Nanobody substitutions against a DUF4936 domain-containing protein

The target is a DUF4936 domain-containing protein from Betaproteobacteria.

Target sequence: MQTLFVYYKLPVTEHDKWRPQVEAFQNELRQKWSGLSTSLMQRPEATPEGIETWMEIYSHEKGVTQEIMDSIAALAIAHGLPPKRMAEFFIPLR

Starting nanobody, numbered sequentially rather than by an antibody scheme: DVQLQESGGGLVQAGGSLRLSCAASGSISRFTVMGWWRQAPGKEREFVARIMPTGSTLLADSVKGRFTISIDSAENTLALQMNRLKPEDTAVYYCFAVDDKAYWGQGTQVTVSS

Structure prediction before any mutation:
Amino acid sequence: MQTLFVYYKLPVTEHDKWRPQVEAFQNELRQKWSGLSTSLMQRPEATPEGIETWMEIYSHEKGVTQEIMDSIAALAIAHGLPPKRMAEFFIPLR
Amino acid sequence: DVQLQESGGGLVQAGGSLRLSCAASGSISRFTVMGWWRQAPGKEREFVARIMPTGSTLLADSVKGRFTISIDSAENTLALQMNRLKPEDTAVYYCFAVDDKAYWGQGTQVTVSS
Repeated sequence: MQTLFVYYKLPVTEHDKWRPQVEAFQNELRQKWSGLSTSLMQRPEATPEGIETWMEIYSHEKGVTQEIMDSIAALAIAHGLPPKRMAEFFIPLR
Repeated sequence: DVQLQESGGGLVQAGGSLRLSCAASGSISRFTVMGWWRQAPGKEREFVARIMPTGSTLLADSVKGRFTISIDSAENTLALQMNRLKPEDTAVYYCFAVDDKAYWGQGTQVTVSS
């Protein structure tokens, strides 16, 4: 069962701007995809240069399929989210 | 398979206006969102604007009040009206459309001279 991790860096000064936009984006995804679970996390501290790292986490009872991943990417584009979004799949430790 | 074709780019003086158009190979009513991103040389792509079938729009802060996004149902096109253009608006402008996945045009160059 694949879990998708999407992460990126943002200036701390833009935290309040982006938080509601990403939360609304994740709400929309949950409405579109029955059984999709989402969370939004960050590293505990920004860099000395004032850069935060955020992590979006996506899971589904049948795993995050390519169709779900494509939908996440397309909606991120449509919502104007920061474009340097890194994505990695993980599975439970075997 | 969807094809998107931008037109209307070109060279314009600062303070001037341009209108970009994006034509789709099929009916644009199939898409849940259409819009524009742009990319200046050596920079990351930047969101510009999007519109939904409901008429709801979102514009980037850098263009709000200067750009207007619209759909022309009769011509089956997406448009971006760009007013009070600045040199920093110089970029390749890409049309995008979204249904279950994203589609992109090839881009049209906009150059704003000082």

Every structure and binding outcome here comes from computation, and none has been measured.

1. Problem: The starting design is the first incumbent, the best so far, on which a variant is built and against which it is judged. Its CDR3 residue F96 rests against target I77 and A78. What follows from substituting F to N at position 96? Solution: Predicted affinity is much lower, and the substitution is dropped. The model cannot place the variant reliably on the target. A small polar amide probably cannot replace an aromatic ring against these nonpolar helix residues.

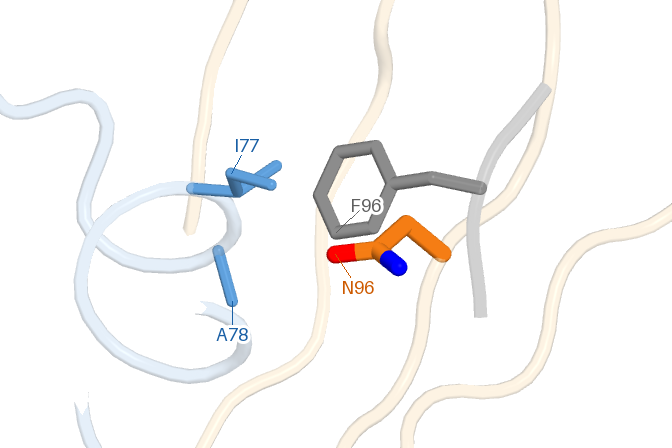
F to N at position 96 beside target I77 and A78, with the old side chain in gray, the new one in orange and target residues in blue. Here and below, any dashes link polar atoms that lie close in one sampled model; the description keeps to bonds found in a majority of the models.

2. Problem: Binder F96 still covers target I77 and A78. How does a longer side chain fare, F to K at position 96? Solution: This substitution is expected to reduce affinity greatly, so F96 stays. No dependable binding arrangement emerges. Lysine has a hydrocarbon stem, but it ends in a charge that is likely costly to bury on this hydrophobic patch.

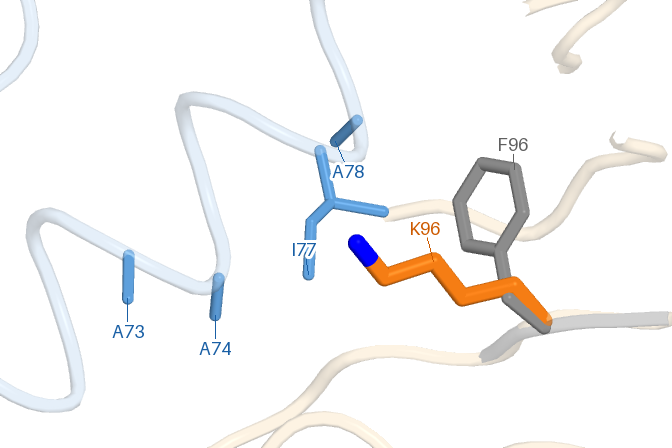
F to K at position 96, overlaid on the incumbent's pose near target A73, A74, I77 and A78.

3. Problem: Binder M52, in CDR2, has no lasting contact with the target. What is the effect of M to R at position 52? Solution: Predicted affinity is much higher, and this variant becomes the incumbent. R52 forms a salt bridge with target E28. The gain probably comes from putting a long, positive side chain within reach of that acidic helix residue, without giving up a contact in exchange.

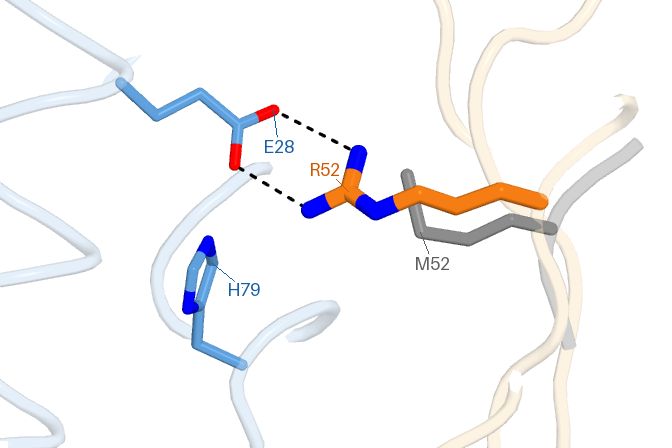
M to R at position 52, with target E28 and H79.

4. Problem: In CDR3, F96 lies against target I77 and A78, D99 makes a backbone hydrogen bond to target K32, and D100 forms a salt bridge with that same lysine. What happens with F to N at position 96, D to W at position 99 and D to Y at position 100? Solution: The variant is expected to reduce affinity sharply and is set aside. Its position on the target is uncertain. N96 was damaging alone and could account for the loss, so little is learned about the two aromatics beyond their failure to rescue it.

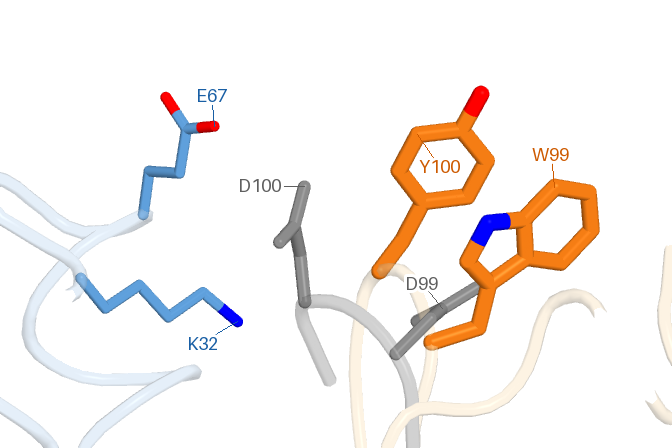
D to Y at position 100 and D to W at position 99, overlaid on the incumbent's pose near target K32 and E67.

5. Problem: Binder F96 contacts target I77 and A78, D99 bonds through the backbone to target K32, and A102, also in CDR3, sits against target A74. How does the design respond to F to R at position 96, D to G at position 99 and A to K at position 102? Solution: Predicted affinity is far lower, and the incumbent stands. The model finds no convincing complex. Positive charges facing a nonpolar stretch of helix are a plausible cause, and glycine may loosen the loop, but these effects cannot be separated.

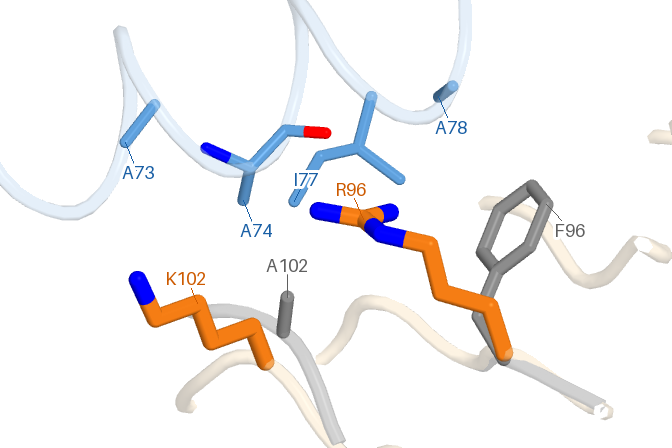
F to R at position 96 and A to K at position 102, overlaid on the incumbent's pose near target A73, A74, I77 and A78.

6. Problem: Binder R50, in CDR2, only grazes target A78, while D100 pairs with target K32 and A102 meets target A74. What comes of R to K at position 50, D to W at position 100 and A to L at position 102? Solution: Together they are expected to reduce affinity heavily, and none is kept. The variant has no reliable placement. Its CDR3 loses a charge pair and takes on bulk that may not fit, although the CDR2 substitution could equally be responsible.

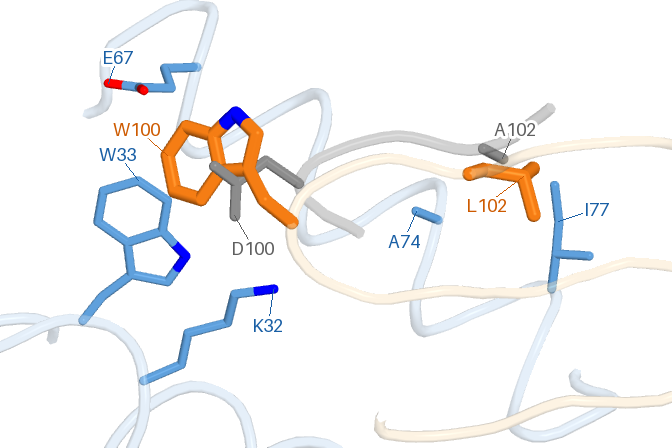
D to W at position 100 and A to L at position 102, with target K32, W33, E67, A74 and I77.

7. Problem: Along the binder's CDR3, F96 touches target I77 and A78, V98 touches target A74, and D99 has its backbone bond to target K32. What results from F to Y at position 96, V to W at position 98 and D to E at position 99? Solution: Although two of the substitutions look conservative, predicted affinity is much lower, and the incumbent is retained. The model does not settle on a binding mode. Tryptophan may be too large for the space beside target A74, or the tyrosine hydroxyl may end up buried without a partner; neither is tested alone.

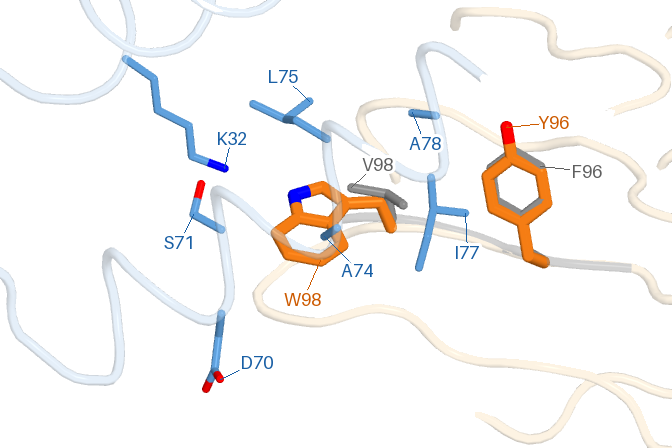
V to W at position 98 and F to Y at position 96, overlaid on the incumbent's pose near target residues including A74, L75, I77 and A78.

8. Problem: Binder D100 forms a salt bridge with target K32. What does removing its charge do, D to N at position 100? Solution: Predicted affinity is about the same, so the incumbent keeps D100. N100 hydrogen-bonds to target K32, and its backbone bonds to the backbone of target S71. A neutral polar group of similar size apparently serves about as well, which suggests that the charge itself is dispensable.

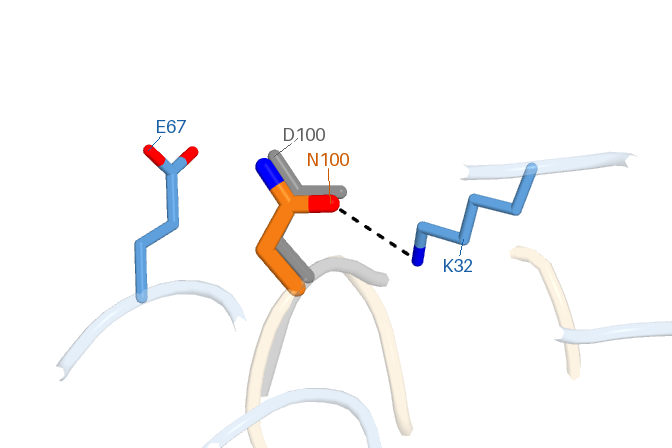
D to N at position 100, with target K32 and E67.

9. Problem: In CDR2, R50 brushes target A78, R52 pairs with target E28, and L58 makes slight contact with target H79. What is the outcome of R to M at position 50, R to N at position 52 and L to T at position 58? Solution: A large reduction in affinity is expected, and the variant is discarded. No trustworthy complex is obtained. Asparagine cannot form the salt bridge that accompanied the gain in variant 3, a likely contributor, though the other substitutions may also hurt.

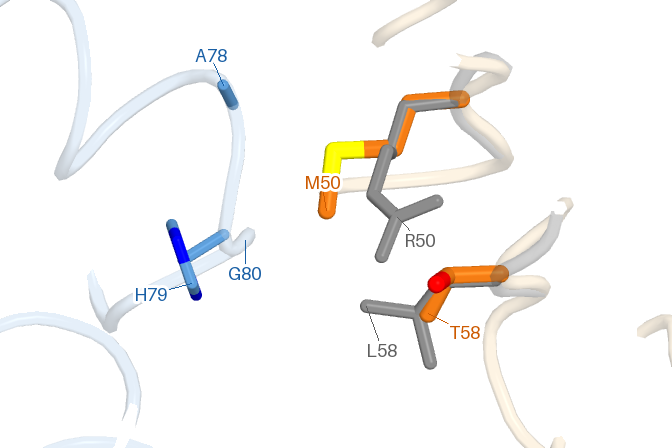
R to M at position 50 and L to T at position 58, overlaid on the incumbent's pose near target A78, H79 and G80.

10. Problem: Binder V98 rests on target A74, while D99 and D100 both engage target K32. How do V to M at position 98, D to W at position 99 and D to R at position 100 perform? Solution: Predicted affinity is far lower, leaving the incumbent in place. The model is unsure where this variant sits. R100 would put a positive charge near target K32, and all the new side chains are larger, so repulsion and crowding are both possible.

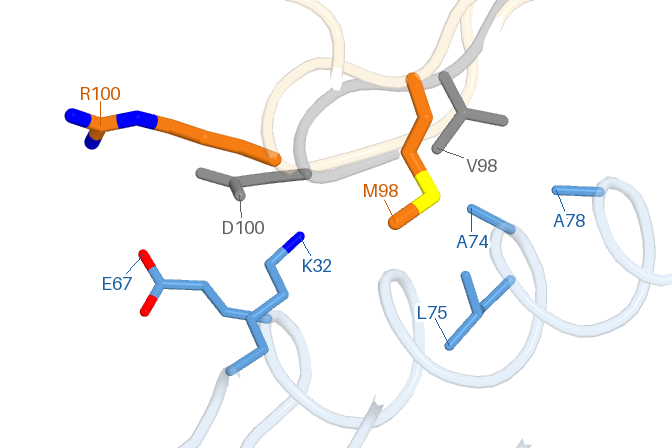
V to M at position 98 and D to R at position 100, with target K32, E67, A74, L75 and A78.

11. Problem: Binder T57, in CDR2, makes no persistent target contact. What follows from T to I at position 57? Solution: The substitution is expected to leave affinity essentially unchanged and is not carried forward. I57 also stays clear of the target, so its extra hydrophobic surface presumably has nothing to act on.

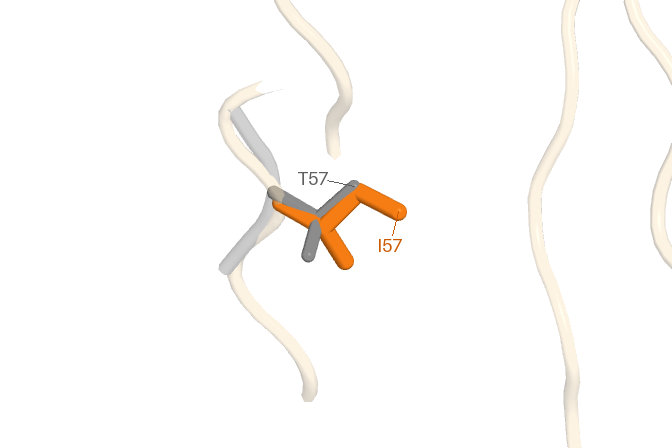
T to I at position 57, with no target residue near enough to be drawn.

12. Problem: Binder R50 skims target A78, F96 covers target I77 and A78, and K101, in CDR3, lightly touches target D70 and A74. What happens with R to G at position 50, F to H at position 96 and K to I at position 101? Solution: This combination is expected to reduce affinity severely, and nothing is adopted. The predicted complex is unreliable. Histidine keeps a ring but is smaller and more polar than phenylalanine, which fits the earlier losses at position 96, though it cannot be singled out here.

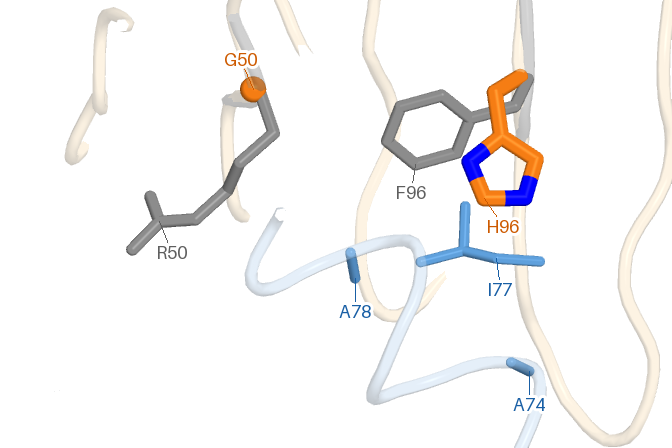
F to H at position 96 and R to G at position 50, overlaid on the incumbent's pose near target A74, I77 and A78.

13. Problem: Binder R50 has only a glancing contact with target A78. What does R to K at position 50 do by itself? Solution: Predicted affinity is much lower despite the conserved charge, so R50 remains. K50 gains a hydrogen bond to the backbone of target A78, and the contacts therefore do not explain the loss. Arginine may help hold the binder's own surface in shape. This substitution alone could also have accounted for the result of variant 6.

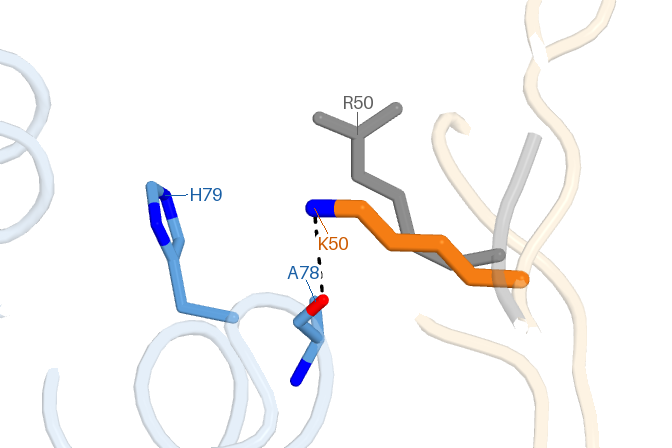
R to K at position 50, with target A78 and H79.

14. Problem: Binder I28 and T32, in CDR1, have no sustained target contact, and L58 just reaches target H79. What is the effect of I to V at position 28, T to E at position 32 and L to K at position 58? Solution: The variant is expected to enhance affinity and becomes the incumbent, with all three substitutions. Binder E32 lies against target K32 and forms a salt bridge with it, though it also comes near the like charge of target E28. Binder K58 hydrogen-bonds to target Q21 and to the backbone of target H79, while V28 stays out of contact. The new polar links probably supply the gain, but their separate shares are unknown.

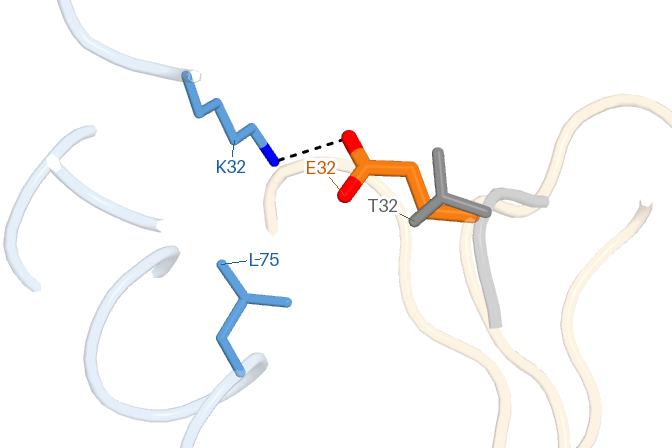
T to E at position 32, with target K32 and L75.

15. Problem: Binder A102 sits against target A74. How does A to R at position 102 fare? Solution: Predicted affinity is far lower, and A102 is retained. The variant cannot be placed with any certainty. A close contact between alanines probably leaves little room for a long, charged side chain, consistent with the losses in the combinations containing K102 or L102.

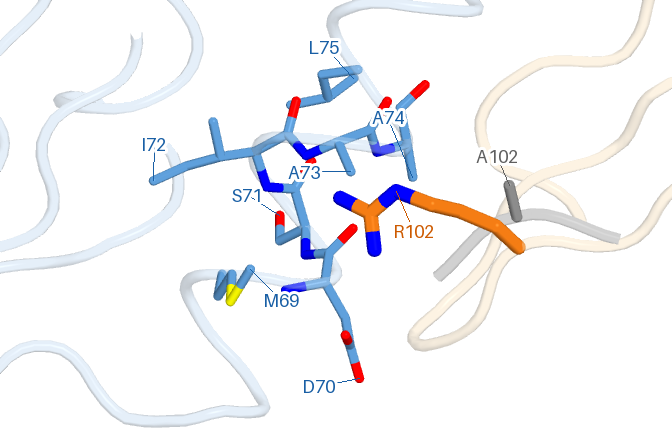
A to R at position 102, overlaid on the incumbent's pose near target M69 through L75.

16. Problem: Binder R30 in CDR1 and P53 in CDR2 make no regular target contact, while V33, in CDR1, leans on target A78. What comes of R to S at position 30, V to I at position 33 and P to N at position 53? Solution: Predicted affinity is roughly unchanged, and the incumbent stays. I33 keeps the contact with target A78, and S30 and N53 remain off the interface. Binder E32 no longer lies near target E28, but it also loses its close packing with target K32. These shifts may offset each other or simply matter little.

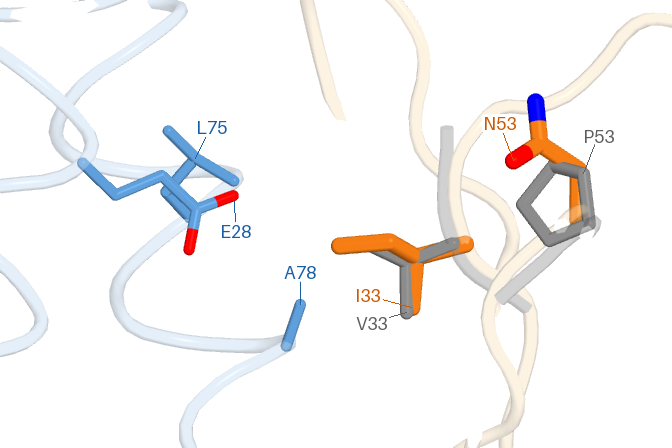
V to I at position 33 and P to N at position 53, with target E28, L75 and A78.

The best design overall is variant 14, which carries M to R at position 52 from variant 3, along with I to V at position 28, T to E at position 32 and L to K at position 58. Its interface is modelled with confidence, and its predicted affinity is much higher than that of the starting design.

Final sequence: DVQLQESGGGLVQAGGSLRLSCAASGSVSRFEVMGWWRQAPGKEREFVARIRPTGSTKLADSVKGRFTISIDSAENTLALQMNRLKPEDTAVYYCFAVDDKAYWGQGTQVTVSS

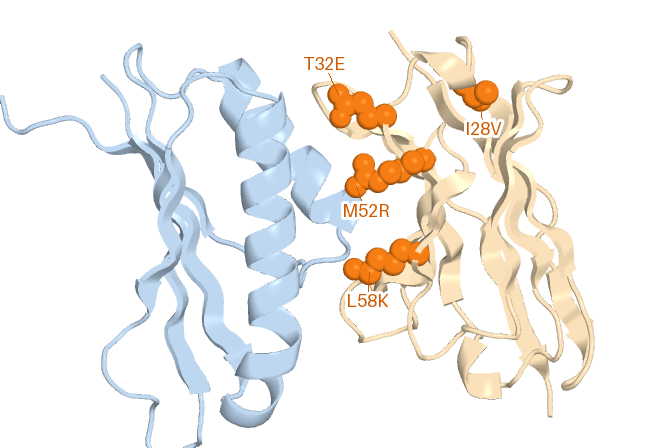
The whole final complex, with the target in pale blue, the binder in pale orange and side chains that differ from the start as orange spheres.

The predictions favor a close, nonpolar fit over target A74, I77 and A78. Binder F96 covers I77 and A78, the compact V98 and A102 meet A74, and V33, where isoleucine also appears acceptable, meets A78. Framework residues extend this surface, although none was varied: W37 contacts target I77, G80 and P83 and hydrogen-bonds to the I77 backbone, W104 touches I77, F47 touches G80, and E44 touches K84.

Around that core, the predictions favor complementary polar side chains. The clearest case is binder R52 opposite target E28. Target K32 is met by binder E32, by a backbone bond at D99, and by a small acidic or amide side chain at position 100. Binder K58 reaches target Q21 and H79, though its benefit and that of E32 are seen only in combination.

The substitutions to avoid, on these predictions, are polar or charged residues at binder position 96, a long charged residue at position 102, and replacement of R50, even by lysine. Every combination that adds bulk at positions 98 to 100 also has much lower predicted affinity, so the more promising course is to preserve CDR3 and add polar contacts from CDR1 and CDR2.